Side-chain swaps in a minibinder against GreA

The target is transcription elongation factor GreA from Brevibacillus.

Target sequence: MNHRTMDATREQLIKQLVFFDEQYSLFFDHYVRDYGKEKQTVDTLIKRYRDTLEDILAKDDGALSESLQSVALLGSSVHVRFEEDGYEELFTVVFPTDIDPDQNRISFLSPIGRQLLLSAPHESIVLESPAGRQSVQIGEVRFAYRGGFPSTKEGL

Starting minibinder, 83 residues: MSEKVIRRPRKLLRSARFLPREERELVEEVLDNPDKTLTREELSRVVQDIRRIKFGPEAPDEPLTEEEYREILREIAEARRRR

Folding the sequences together gives this model.
């Protein structure tokens, strides 16, 4: 790699892990304040996400690069194919401050985004939304967006 | 978030697949019936629901301006002709 690209990726993933380890209570109070019944679901998702980041960051650069194509992280693009009609959409799952409708960057806290985080290529999942249950196939996953991640206390 | 989902009316129609059944049927009824329309308030609620469901609670939730409302009505009329 020019190892500068993979070093920047490790630095981004380390910033994510440090944020969730150090700022979890503040994050939860600030971003999940109206989700009382869903609080446990988001707490479980963030625990799984932290464990996944620790496992990926323990790898060498080759295995880490393969992991970026094997599981959807914050910053990953995720190709989704709806099985009923074959409609396809590419989402990028991001932290809430980085939502961008024009680039289809969706928060991992949205009903759609939370179900795409940690998904894998070729996985079949049932997306649940206010429209009901829709079967989808996950296609390619890529770590595509490296834009701003909030700094800790100041980036609320 | 200067660029709002509603500035792209075609994205509204594609995103209707995520709406609760009543709102999806309301959008579809307007597409099927040239005598039907949505008020600015009704269409603002539809857009606000799409923002929350798809993009998340931090997405902008301002109601439509009059210009945005008219753009979406124009896109609905265009979609009727393509059906």

All structures and binding outcomes here are computed predictions, with no measured affinities behind them.

The first mutant, R14E/R52Q/K54G, underperforms the starting baseline by a wide margin in silico and cannot be placed reliably on the target. Binder K54, in helix 3, has a salt bridge to target E89, while the two arginines make only glancing contact. Glycine removes that charge and may loosen the helix, although the swaps cannot be separated.

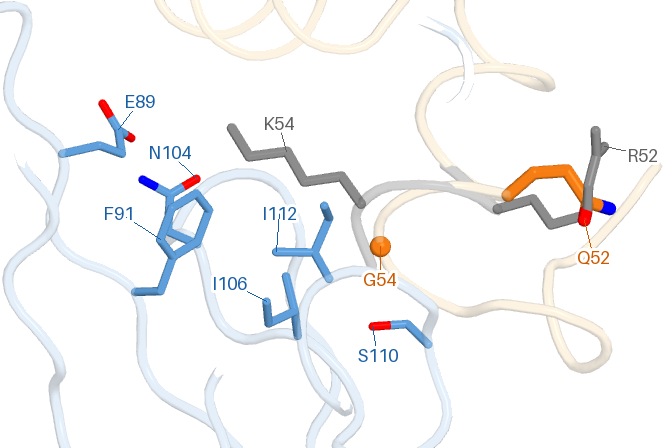
K54G and R52Q near target E89, F91 and S110, with old side chains gray, new ones orange and target residues blue. These views use one predicted model apiece and draw its polar contacts as dashes; only those that persist from model to model count as bonds in the text.

F18V with I53Y is predicted to weaken binding greatly, leaving no dependable pose. In the baseline, binder F18 on helix 1 lies against target F82, F91 and I112, and binder I53 meets target I112 and P130. Valine may underfill this hydrophobic patch, and tyrosine may crowd it.

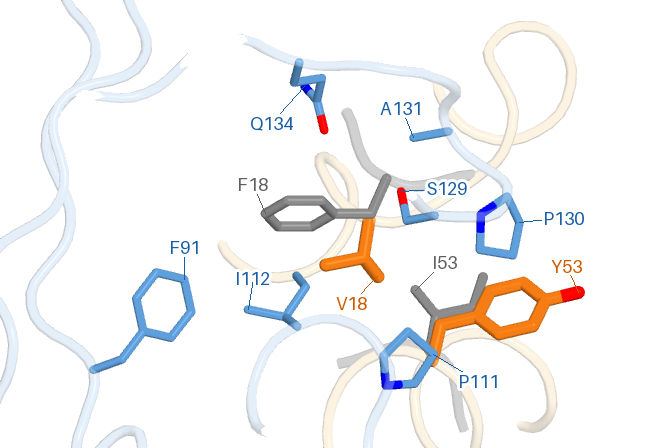
F18V and I53Y beside target F91, I112 and P130.

E3P/K54E/E58K underperforms in silico, and its placement is uncertain. Binder E3 has no lasting contact, and binder E58 rests on target Y31. K54E would turn attraction to target E89 into repulsion, a plausible contributor.

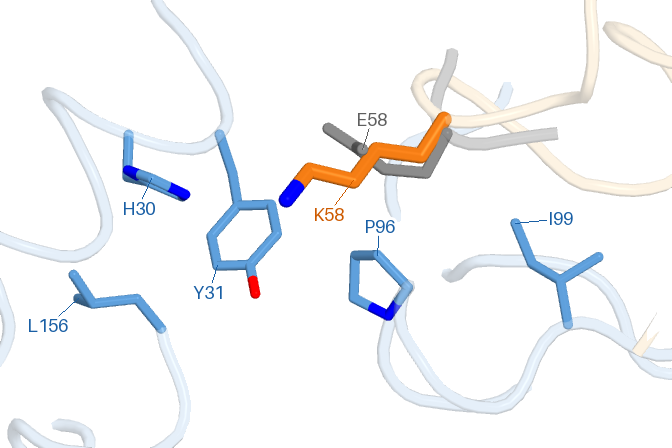
E58K near target Y31 and P96, with the mutant overlaid on the baseline pose.

E58D with A59L is predicted to strengthen binding and becomes the baseline. In this binder loop, the shorter acid keeps contact with target Y31, while leucine reaches target I99 where alanine had no steady partner. That hydrophobic contact may explain the gain, even as binder P57 leaves target Y35.

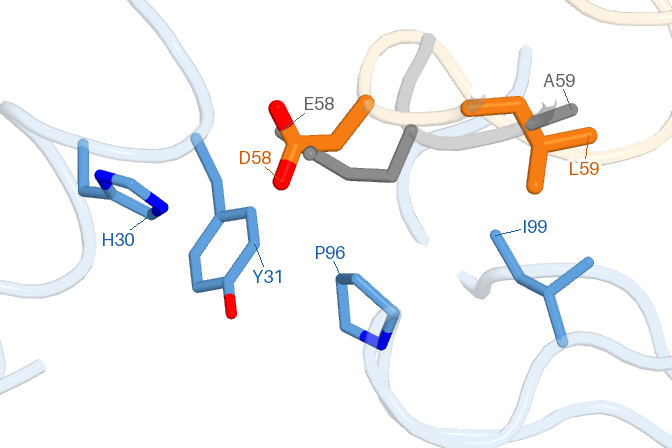
E58D and A59L beside target Y31, P96 and I99.

Against this baseline, R7V/R17K underperforms in silico. Binder position 7 stays off the interface. Like arginine, binder K17 lies against target F82 and Y87 and pairs with target D85, but it loses the hydrogen bond to target Q134. Arginine's branched head probably serves both polar partners better.

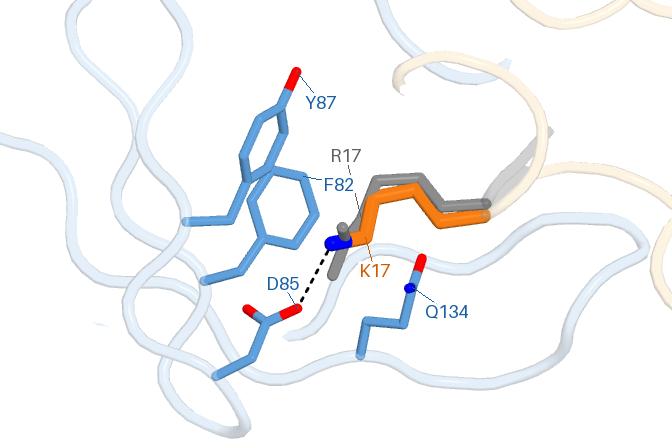
R17K among target F82, D85, Y87 and Q134.

F18I/R24N/F55L sharply weakens predicted binding, and no reliable complex emerges. Baseline F55 sits against target I99, P101 and I106, with a backbone hydrogen bond to target S107, whereas binder R24 only grazes the target. Losing the rings at binder positions 18 and 55 probably leaves two hydrophobic patches poorly filled.

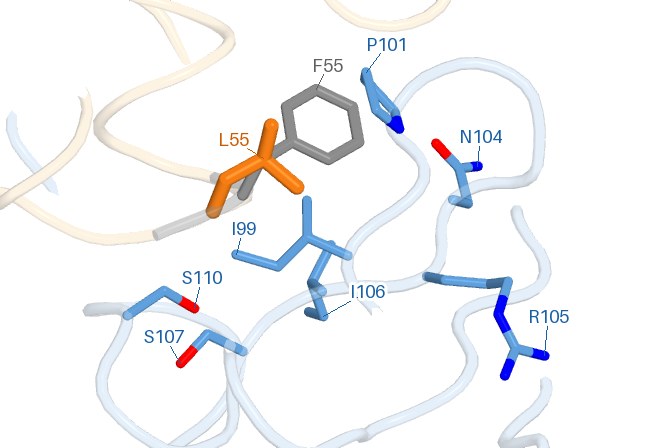
F55L beside target I99, P101, I106 and S107.

F18Q with D58Y underperforms heavily in silico, without a settled pose. Glutamine would put a polar amide against target F82 and I112, a likely mismatch. The bulky tyrosine, replacing an acid next to target Y31, may also contribute.

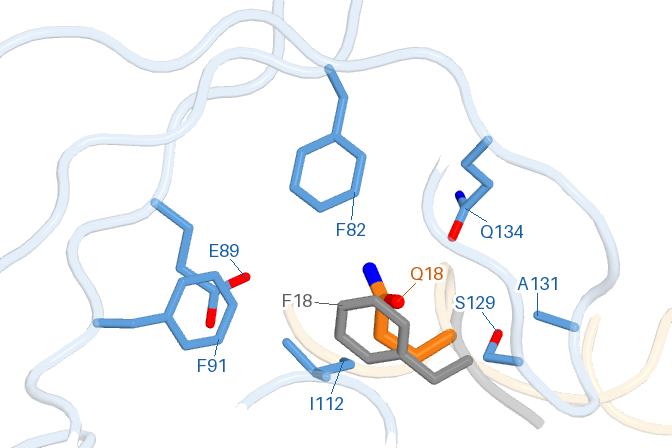
F18Q near target F82, F91 and I112.

For R8H/R17L, predicted binding is much weaker and the docking is unresolved. Both swaps remove salt-bridging arginines: binder R8 pairs with target D102, and binder R17 with target D85. Leucine also cannot supply the side-chain hydrogen bond to target Q134.

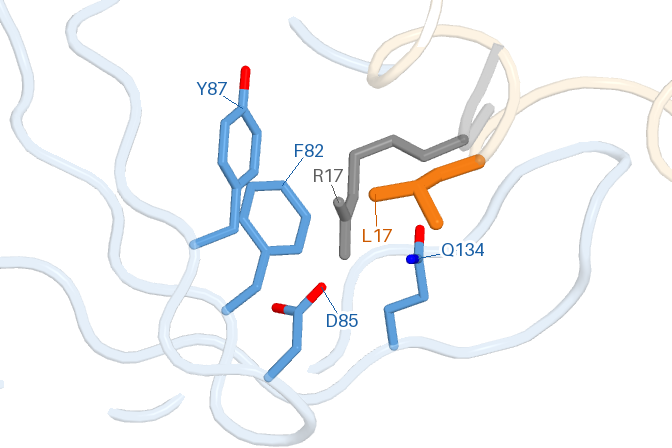
R17L among target F82, D85, Y87 and Q134.

R8K/R14M/L19V roughly matches the baseline in silico and is not retained. Binder K8 only brushes target D102, binder M14 loses a faint contact with target Y87, and binder V19 stays peripheral. The salt bridge from binder position 8 thus appears dispensable, pointing to R17L as the likelier problem in the preceding mutant.

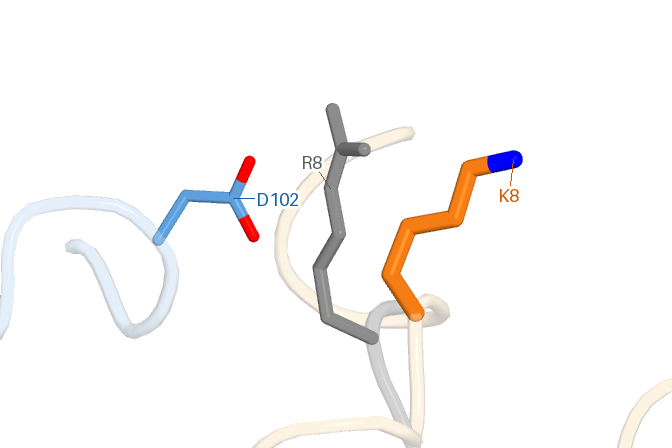
R8K beside target D102.

K54N with P57I leaves predicted binding about level, so the baseline stands. Binder N54 gives up contacts with target E89, F91 and N104 but keeps the backbone hydrogen bond to target S110. Binder position 57 trades target L109 for I99. The lysine's charge seems optional, although new contacts from binder F18 to target L127 and S129 may compensate.

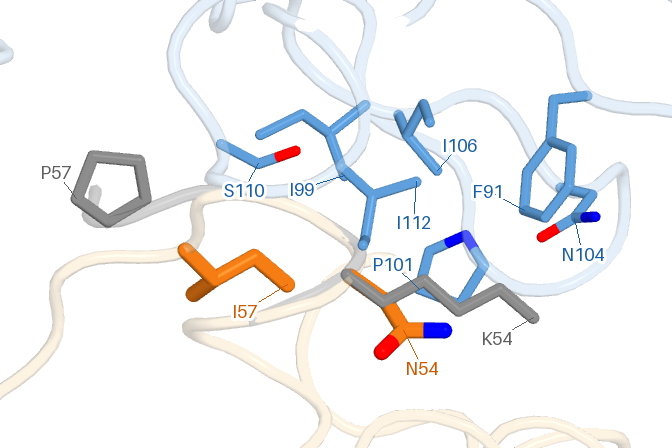
K54N and P57I near target F91, I99, N104 and S110.

R7K/R14D/L19V outperforms the baseline in silico, and all three swaps carry forward. Binder D14 settles against target Y87, which arginine only skimmed, and binder F18 gains a backbone hydrogen bond to target S129. Contacts at binder positions 7 and 19 are unchanged. Since L19V also appears in a neutral mutant, R14D is a plausible but unisolated source of the gain.

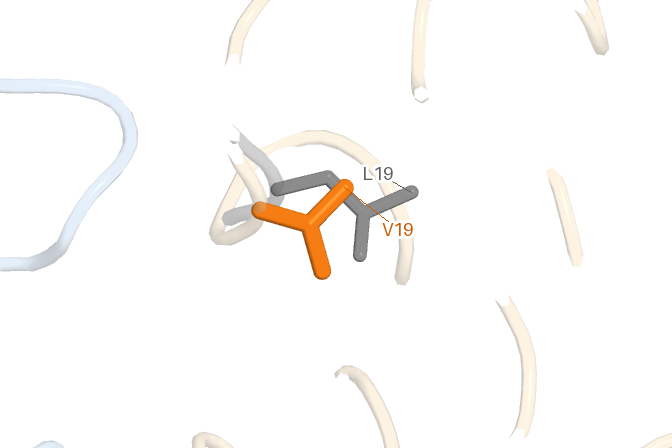
L19V, with no target residue close enough to be drawn.

I53T with D58F is predicted to weaken binding substantially. Binder F58 extends from target P96 onto Y31, I99, S107 and L109, but binder T53 loses target P130, and binder F18 loses its backbone hydrogen bonds to target S129 and A131. Broader contact at the loop apparently cannot offset disruption around binder F18.

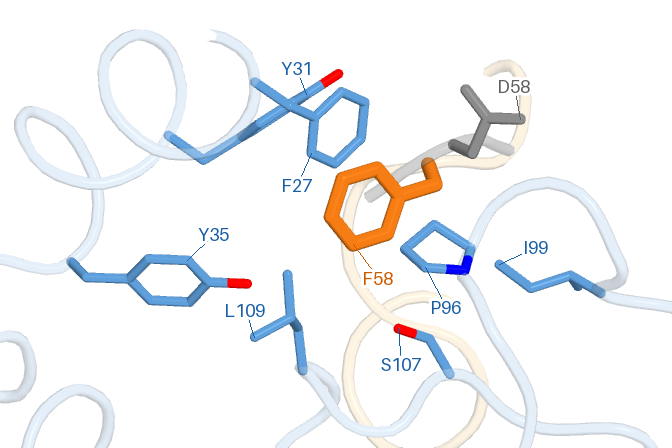
D58F among target Y31, P96, I99 and L109.

E3Y/K54T performs on a par with the baseline in silico and is set aside. Binder Y3 gains contact with target P101. Threonine at binder position 54, like asparagine, keeps the backbone hydrogen bond to target S110 without the salt bridge, again suggesting that a small neutral polar residue suffices.

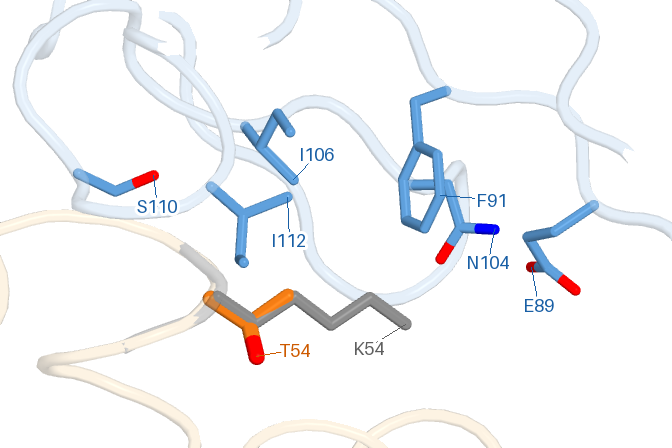
K54T near target E89, F91, N104 and S110.

K4E with R70E strengthens predicted binding and gives the next baseline. Binder position 4 shifts from grazing target I99 and P101 to grazing target D102, while binder position 70, in helix 4, has no stable contact either way. The contacts do not explain this gain.

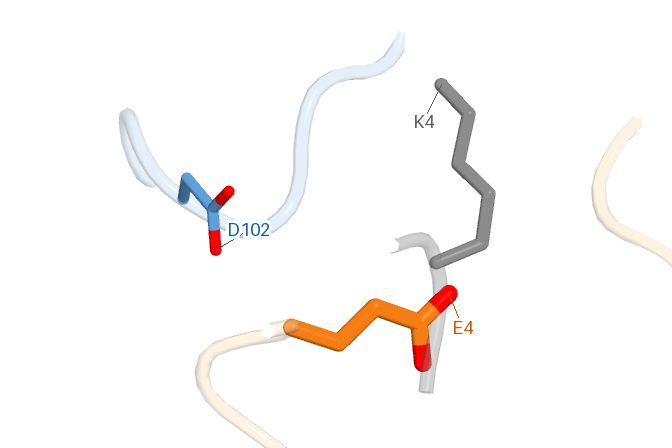
K4E near target D102, with the old binder overlaid on the new pose.

L38F/L59A/E68R underperforms in silico. Binder positions 38 and 68 lie off the interface, and binder A59 still touches target I99, presumably burying less surface than leucine. Binder V5 also loses target P101 and D102, and binder D14 loses target Y87, so the cause may be distributed.

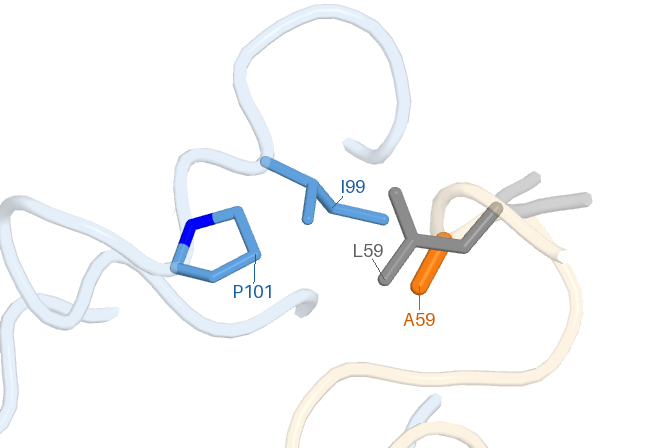
L59A beside target I99 and P101.

E4R/D14I/R17L is predicted to weaken binding severely, despite a new salt bridge from binder R4 to target D102. Binder I14 leaves target Y87. Binder L17 still meets target F82 and Y87 but lacks the salt bridge to target D85 and the side-chain hydrogen bond to target Q134. With the other swaps at position 17, this suggests that hydrophobic contact alone is insufficient there.

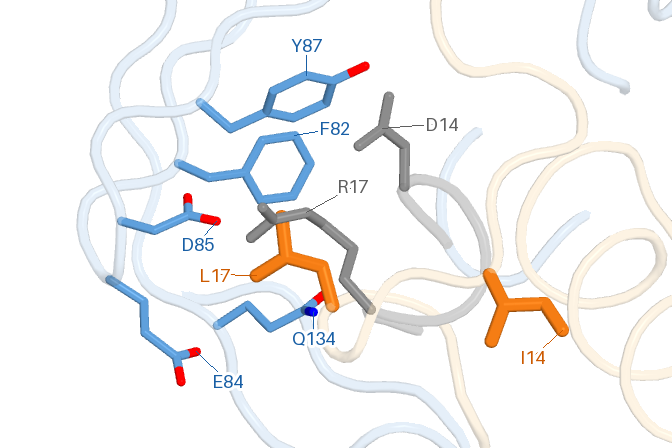
R17L and D14I near target F82, D85, Y87 and Q134.

The best design carries K4E, R7K, R14D, L19V, E58D, A59L and R70E. It far outperforms the start in silico, and its interface is modelled with confidence.

Final sequence: MSEEVIKRPRKLLDSARFVPREERELVEEVLDNPDKTLTREELSRVVQDIRRIKFGPDLPDEPLTEEEYEEILREIAEARRRR

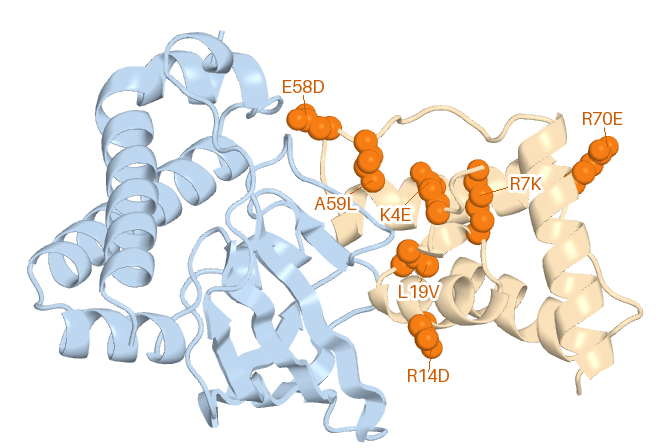
The final complex, with the target pale blue, the binder pale orange and side chains that differ from the start as orange spheres.

The predictions favor a binder that covers the target's hydrophobic patches with closely fitting side chains. These are phenylalanine at binder position 18 against target F82, F91 and I112, isoleucine at 53 against target P130, phenylalanine at 55 against target I99, P101 and I106, and leucine at 59 against target I99. Backbone hydrogen bonds from binder positions 18 and 53 to 55 accompany this packing. Arginine is favored at binder position 17, where it combines contact with target aromatic rings and polar bonds to target D85 and Q134. Aspartate suits binder positions 14 and 58, while position 54 accepts lysine, asparagine or threonine.

On the binder, the predictions disfavor replacing R17, F18, I53 or F55, shrinking L59, placing glycine or glutamate at 54, and placing lysine or an aromatic ring at 58. Each preference is inferred from mutants with several swaps. Extra contacts elsewhere do not rescue predicted binding in the mutants that replace binder R17 or I53.